A lone arginine sits among acidic side chains at this site on the HigA family addiction module antitoxin from Hyphomicrobiales. Nearby lie several prolines and the hydrophobic start of the chain. The binder is a 117-residue nanobody (VHH), numbered sequentially along its chain rather than by an antibody scheme.

Target sequence: MALMISPPLHPGEYLREELLVPLDLPPERLAEALHVPAAAVHRLLDEESVVTAELALRLSAFFGTSAEFWLNLQQAFDLAVAAERLSSDLATIERFARA

Starting binder: EVQLVESGGGLVQPGGSLRLSCAASGGTYKVHHIGWFRQAPGKEREFVAAIRRSPGYTAYADSVKGRFTISADNSKNTAYLQMNSLKPEDTAVYYCAKYSRGSFRDWGQGTLVTVSS

Predicted complex (target, then binder):
């Protein structure tokens, strides 16, 4: 029901829950495959870092997605978080108008 | 595979408070999306509250809004359900579960909450 509607996914949540868990792919093996430090993978999986263009390209090369898929997830998440945080301040910004 | 263990249940008078804990262990990952459910004798299990770590969204059943608060301590891989202004209707076994792949799974064994004079 409506109580189960999910907010925008963090890219780390998608990577973890929709790819690594179902594929039984350990984070350490992913780091090796992506040619990145294991710490970088762990930070993303803990939802403590962003997907950069570089990481999006590495992920897309490995999983066969587009790089844009990952960047769009990041953008949607960032906008949702920022909109909530800034809602009252944004309400005070006057819409631009020409005289 | 993650295991979830509920604790903190007990007997409390109407109007009282309890804090339930859901501790996660044994999994590869921290648990980021936790829900609490409850089942009263002779009734179906019903949703109570859920928390999603990023960005910290919460959801509550209408029957508990304003009285219950769900929170999480990521350093302990533990979620909490603060239950205030308890009523006899809140009497149930409370379960926590992990949300993953479109459903709640990895259910705990439950902790009994009894609200009675």
């Amino acid at each position: 029901m409506a109580l189960m509607i999910s907010p925008p996914l963090h890219p780390g949540e998608y990577l973890r829950e929709e790819l690594l868990v179902p594929l039984d792919l350990p984070p350490e093996r992913l780091a090796e495959a992506l040619h990145v430090p294991a710490a970088a993978v762990h930070r993303l999986l803990d939802e403590e870092s962003v997907v950069t263009a570089e990481l999006a390209l590495r992920l897309s090369a490995f999983f066969g997605t587009s790089a844009e898929f990952w960047l769009n997830l990041q953008q949607a998440f960032d906008l949702a978080v920022a909109a909530e945080r800034l809602s009252s301040d944004l309400a005070t910004i006057e819409r631009f108008a020409r005289a | 595979e993650v295991q979830l263990v509920e604790s903190g249940g007990g007997l409390v008078q109407p109007g009282g408070s309890l804090r339930l804990s859901c501790a996660a262990s044994g999994g590869t990952y921290k648990v980021h999306h936790i829900g609490w459910f409850r089942q009263a004798p002779g009734k179906e299990r019903e949703f109570v509250a859920a928390i999603r770590r990023s960005p910290g969204y919460t959801a509550y059943a209408d029957s508990v809004k304003g009285r219950f608060t769900i929170s999480a301590d990521n350093s302990k891989n533990t979620a909490y359900l603060q239950m205030n202004s308890l009523k006899p209707e809140d009497t149930a076994v409370y379960y926590c579960a992990k949300y993953s792949r479109g459903s709640f799974r990895d259910w705990g064994q439950g902790t009994l909450v009894t609200v009675s004079s």

Every structure and every effect on binding described here comes from computation, not experiment. Each mutant is built from, and compared with, the current lead, which is initially the starting binder.

## Y29V and R53Y

Consider Y29V in CDR1 with R53Y in CDR2: the pair is predicted to hurt binding. In the starting binder, Y29 rests against target R16, V21 and P27, and R53 forms a salt bridge with target E48. Valine has less reach and tyrosine lacks the charge, but the mutant cannot be placed reliably, so neither explanation can be checked. Both swaps are dropped.

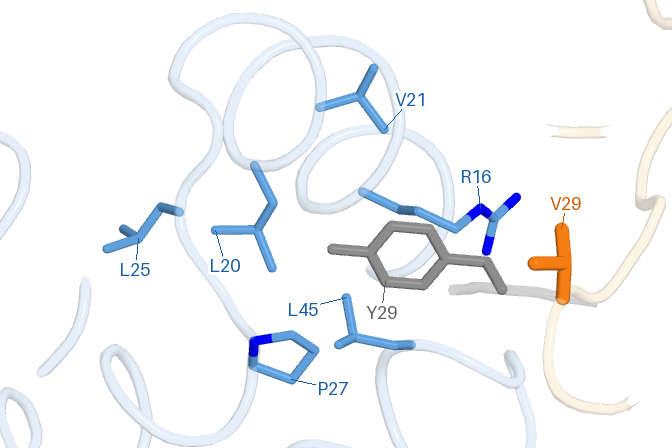
Y29V, laid onto the earlier pose near target R16, V21 and P27, with the old side chain gray, the new one orange and target residues blue. Dashes in these pictures mark polar contacts in a single prediction; the description keeps to bonds found in a majority of the models.

## Y29F and Y99F

As a result of Y29F and the CDR3 swap Y99F, predicted affinity holds roughly steady. Binder F29 keeps the tyrosine's partners and adds target L20 and L45, while F99 lets go of target M4. Gain and loss may cancel, and the current lead stays.

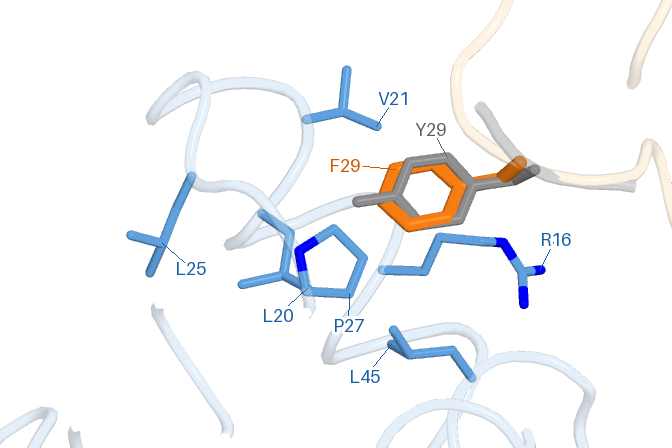
Y29F with target R16, L20, V21, P27 and L45.

## H33R

Applied to the current lead, H33R in CDR1 favors modelled binding. The histidine has no lasting partner, whereas arginine forms a salt bridge with target E13, lies against target M4 and hydrogen-bonds to its backbone. A long cation suits this acidic spot, apparently outweighing the lost hydrogen bond between binder S100 and target E17. The swap is carried forward.

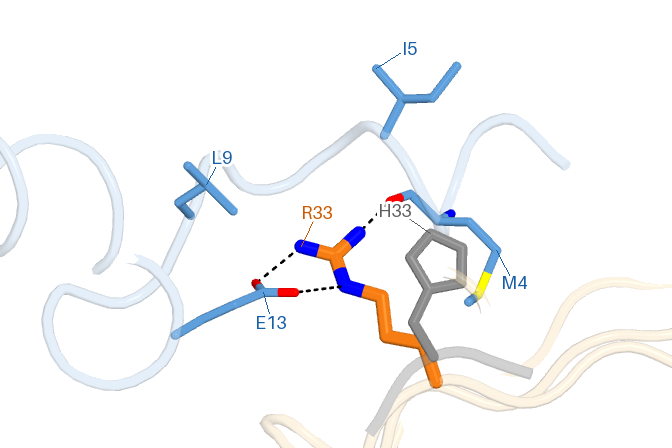
H33R with target M4, I5, L9 and E13.

## T28F and R33K

For the binder carrying T28F and R33K, both in CDR1, predicted association is favored over the current lead. F28 covers target P26 and P27, where threonine has no stable contact. K33 preserves the arginine's interactions and also packs against target E13. Binder Y29 and R52 gain hydrogen bonds to the backbone of target L25 and L3, respectively. The credit cannot be divided, and both swaps are kept.

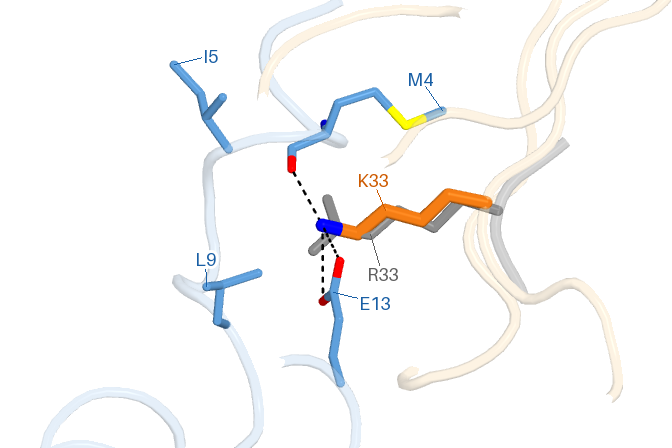
R33K with target M4, I5, L9 and E13.

## K30H and R52M

The predicted affinity conferred by K30H in CDR1 and R52M in CDR2 trails far behind that of the current lead. H30 reduces a salt bridge with target D46 to a hydrogen bond. Binder R52 hydrogen-bonds to the backbone of target L3, P7 and P8, which methionine's side chain cannot do; M52 merely leans on target I5 and P7. The pose moves, and neither swap is kept.

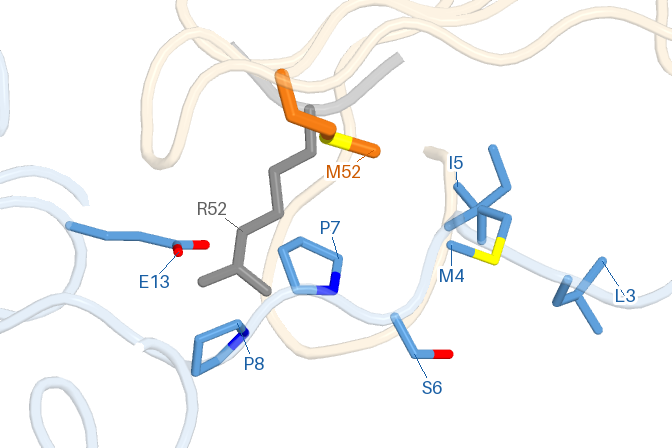
R52M with target L3, I5, P7 and P8.

## H32W and R101W

If H32W in CDR1 and R101W in CDR3 are made, binding is predicted to be much poorer. Binder H32 nestles against target R16, D46 and E47, and R101 against target E18. Tryptophan may be too bulky at either place, but no dependable pose emerges to show it. Both are discarded.

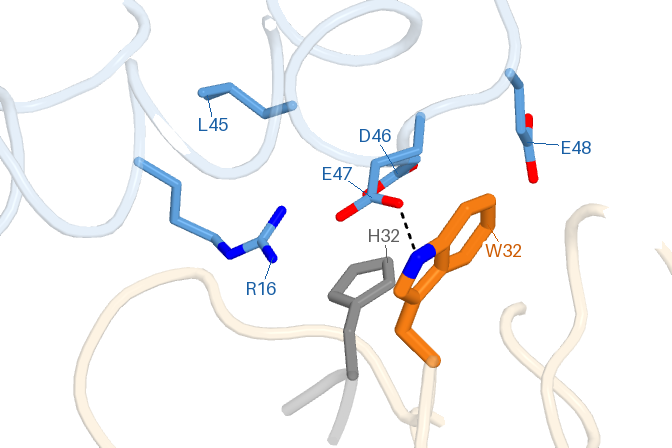
H32W with target R16, D46 and E47.

## I34F and R101M

Next come I34F in CDR1 and R101M, which together hurt predicted binding. F34 loses the isoleucine's glancing touch on target M4. M101 extends from target E18 to L9, E13, Y14 and E17, but binder K33 and R52 lose hydrogen bonds to the backbone of target M4 and L3. The broader packing may not repay those losses, and the current lead stands.

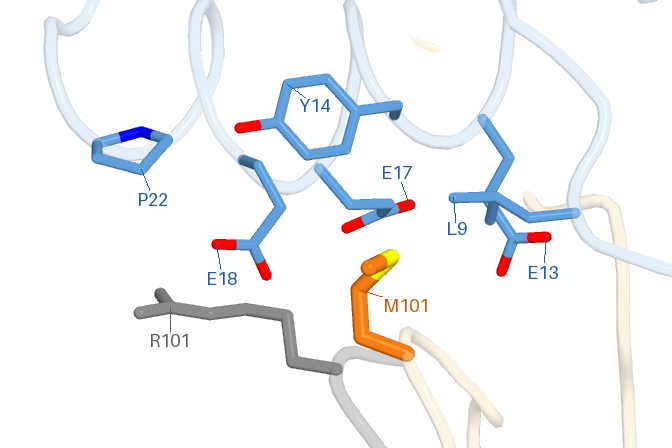
R101M with target L9, E13, Y14, E17 and E18.

## Y29V and R101E

As a result of Y29V and R101E, computed affinity stays about level. V29 retains only target R16 from the tyrosine's broad footprint, and E101 settles on no partner. Compensation may come from binder F28 reaching target D24 and L25, and binder R52 pairing with target E13. Neither swap is adopted. The result casts suspicion on R53Y in the first mutant, although the backgrounds differ.

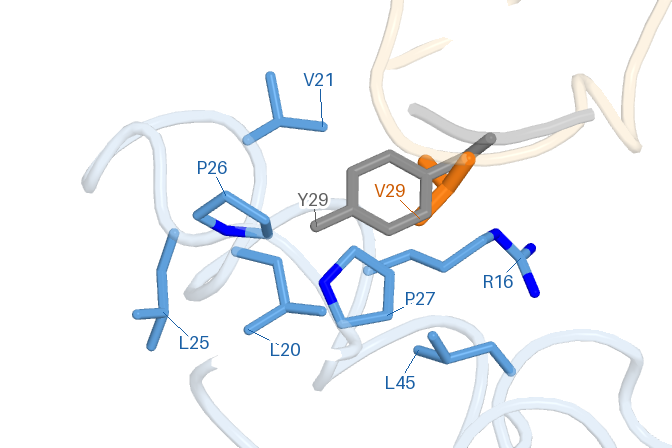
Y29V with target R16, L20, V21, L25, P27 and L45.

## F104Y

Applied to the current lead, F104Y in CDR3 strongly disfavors modelled binding. Phenylalanine sits against target M1 and M4, while tyrosine meets target L3 instead. The pose changes, pulling binder F28 off target P26 and P27. The added hydroxyl probably fits poorly against the nonpolar methionines, and F104 remains.

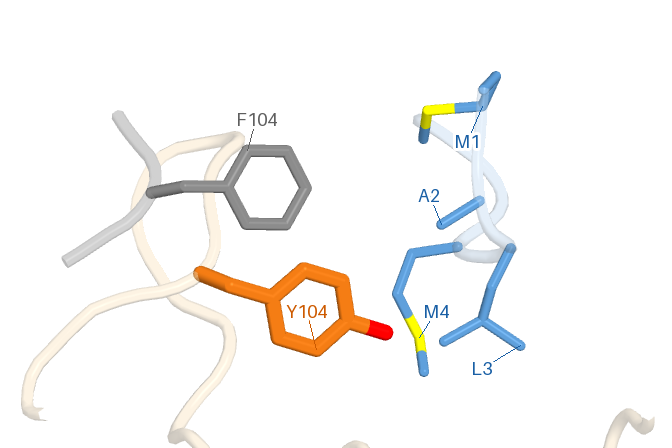
F104Y with target M1, A2, L3 and M4.

## H32R and S54A

For the binder carrying H32R and the CDR2 swap S54A, predicted association is heavily disfavored relative to the current lead. Both original residues touch target E47, and the mutant has no trustworthy pose. Arginine might be repelled by target R16, and alanine removes a hydroxyl beside an acid, but both ideas are conjecture. The pair is set aside.

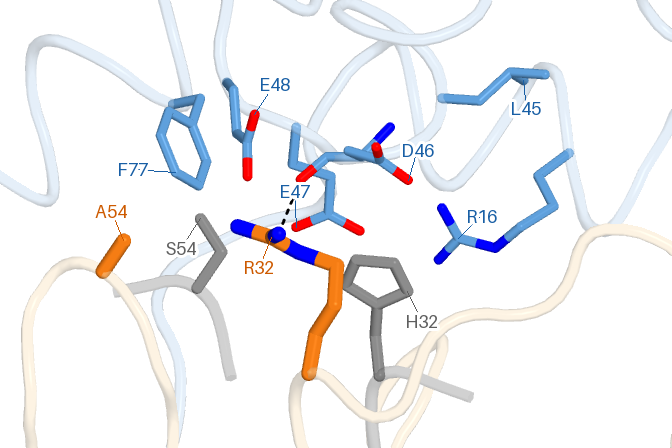
H32R and S54A with target R16, D46, E47 and E48.

## K33N and Y99I

The computed affinity conferred by K33N and Y99I falls far short of the current lead's. Both original residues contact target M4, and K33 also pairs with target E13. The mutant's placement is uncertain, but short, neutral asparagine cannot supply that salt bridge, and isoleucine lacks the ring's flat face. Neither is retained.

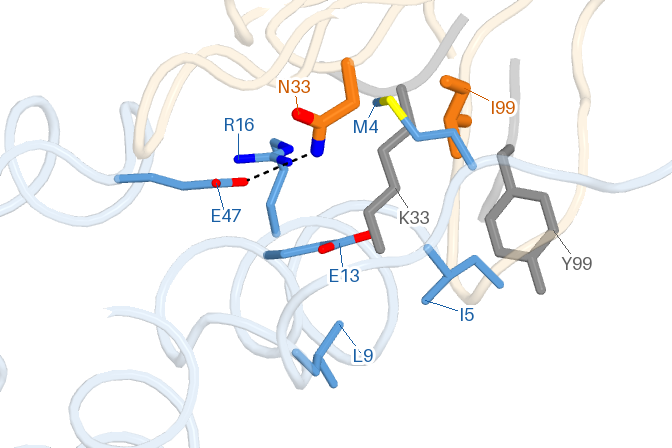
K33N and Y99I with target M4, I5 and E13.

## T58W

If T58W is made in CDR2, binding is expected to be much poorer. Threonine only grazes target L3, and tryptophan finds no steady partner. The cost seems indirect: binder R52 loses its packing on target L3 and its hydrogen bond to the P8 backbone, while binder P55 leaves target P7. T58 stays.

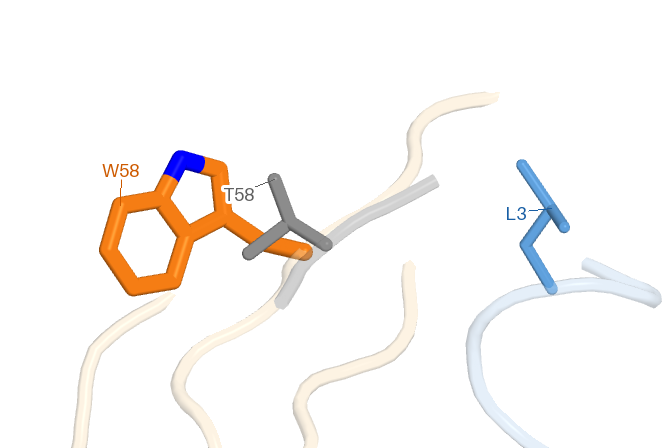
T58W with target L3.

## K33R and R52Y

Take K33R with R52Y: the combination hurts predicted binding severely. R33 keeps the salt bridge to target E13 but moves from target M4 to P7 and P8. Y52 touches target I5 and P7 without the arginine's backbone hydrogen bonds, and the binder shifts. Since R33 serves well in an earlier lead, R52Y is the likelier cause. Both are dropped.

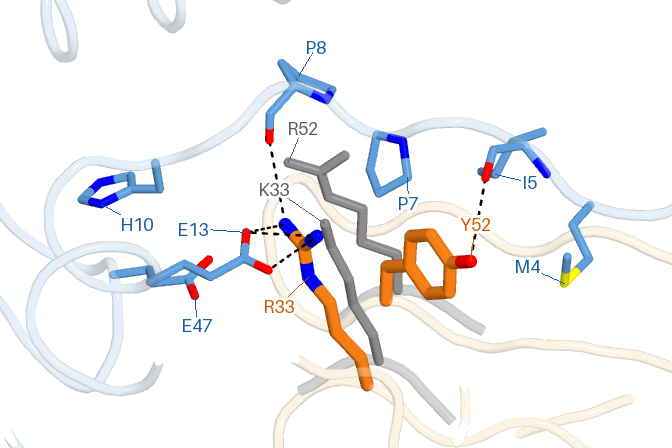
R52Y and K33R with target M4, I5, P7, P8 and E13.

## Y57P

As a result of Y57P in CDR2, predicted affinity decreases. Tyrosine spans target L3 and P7, but proline reaches only L3, which binder A59 now also touches. Losing a ring against target P7 plausibly explains the decline, though proline may also constrain the loop. Y57 is retained.

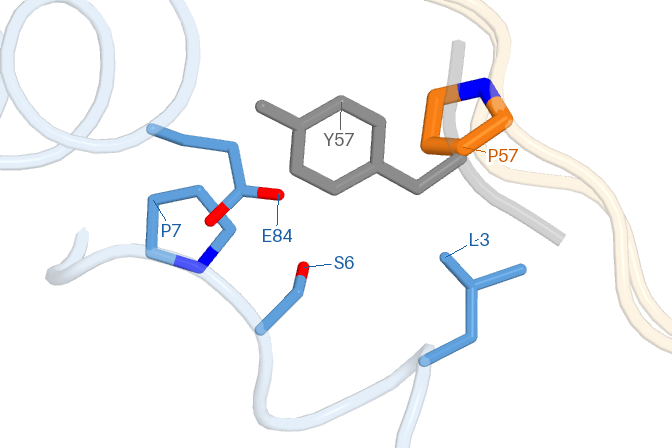
Y57P with target L3, S6, P7 and E84.

## R52W and Y57T

Applied to the current lead, R52W with Y57T sharply disfavors modelled binding. W52 still lies against target L3 and P7 but makes none of the arginine's backbone hydrogen bonds, and T57 only brushes target P7. Binder K33 also releases target M4. Packing alone seems an inadequate substitute here, and neither swap survives.

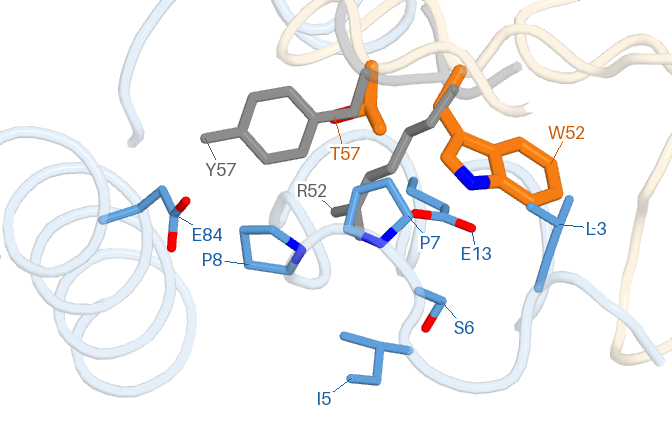
R52W and Y57T with target L3, P7 and P8.

## K98R and R101V

For the binder carrying K98R and R101V, both in CDR3, predicted association is far weaker than for the current lead. R98 keeps the salt bridge with target E17, and V101 adds target E13 and E17 to E18. Yet the pose slides, and binder F28 takes over target L20 and V21 from Y29. The local contacts do not explain the loss. Both swaps are left behind.

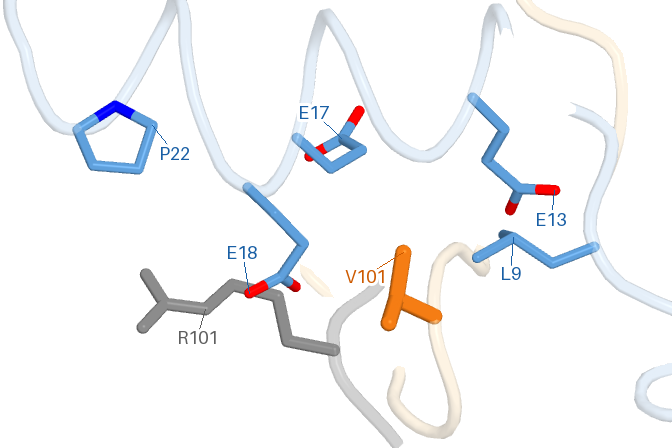
R101V with target E13, E17 and E18.

## R52K

The predicted affinity conferred by R52K trails that of the current lead. Lysine still touches target P7 and forms a salt bridge with target E47, but the hydrogen bonds to the L3, P7 and P8 backbone vanish and the pose shifts. Charge is conserved, which suggests that the branched guanidinium group, able to donate hydrogen bonds in several directions, is what matters. R52 stays.

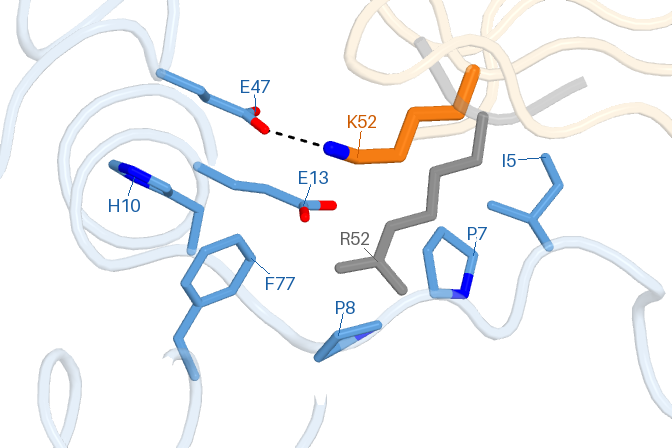
R52K with target P7, P8, E13 and E47.

## F28L and S54N

If F28L and S54N are made, binding is predicted to be better. L28 keeps only light contact with target P26 and P27. Where serine simply rests on target E47, N54 hydrogen-bonds to it and reaches target F77, while binder R101 gains target E17. The longer amide is a plausible source of the gain, though it is not tested alone. Both swaps are adopted.

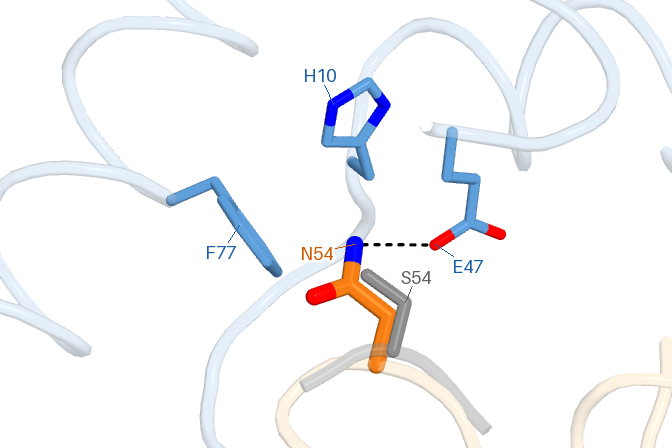
S54N with target H10, E47 and F77.

## What the target asks of a binder

This mutant is the best design overall. It differs from the start by T28L, H33K and S54N, and is predicted to bind far better, with a confidently modelled interface.

Final binder: EVQLVESGGGLVQPGGSLRLSCAASGGLYKVHKIGWFRQAPGKEREFVAAIRRNPGYTAYADSVKGRFTISADNSKNTAYLQMNSLKPEDTAVYYCAKYSRGSFRDWGQGTLVTVSS

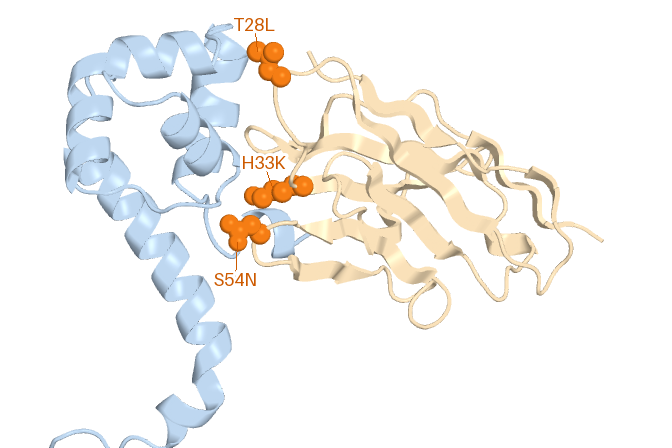
The final complex, with the target pale blue, the binder pale orange and the side chains that differ from the start as orange spheres.

The predictions favor a binder that grips the backbone near the target's N-terminus. Binder position 52 calls for arginine, which hydrogen-bonds to target L3, P7 and P8; every mutant replacing it fares worse, even with lysine. Position 33 suits a long cation, lysine or arginine, linking target E13 and M4. Around these anchors, binder F104 covers the target's methionines and Y57 covers target L3 and P7.

Along the acidic surface, the favored design pairs binder K30, R53 and K98 with target D46, E48 and E17, respectively, and sets H32 and N54 against target E47. Binder Y29 fills the patch around target R16, L20, V21 and P27, though mutants with phenylalanine or valine there can break even. Position 28 does not appear to need a ring.

The predictions argue against a hydroxyl at binder position 104, tryptophan at 58 and proline at 57, and, less certainly, against larger residues at 32. Above all, they disfavor mutants that gain packing while surrendering hydrogen bonds to the target's N-terminal backbone.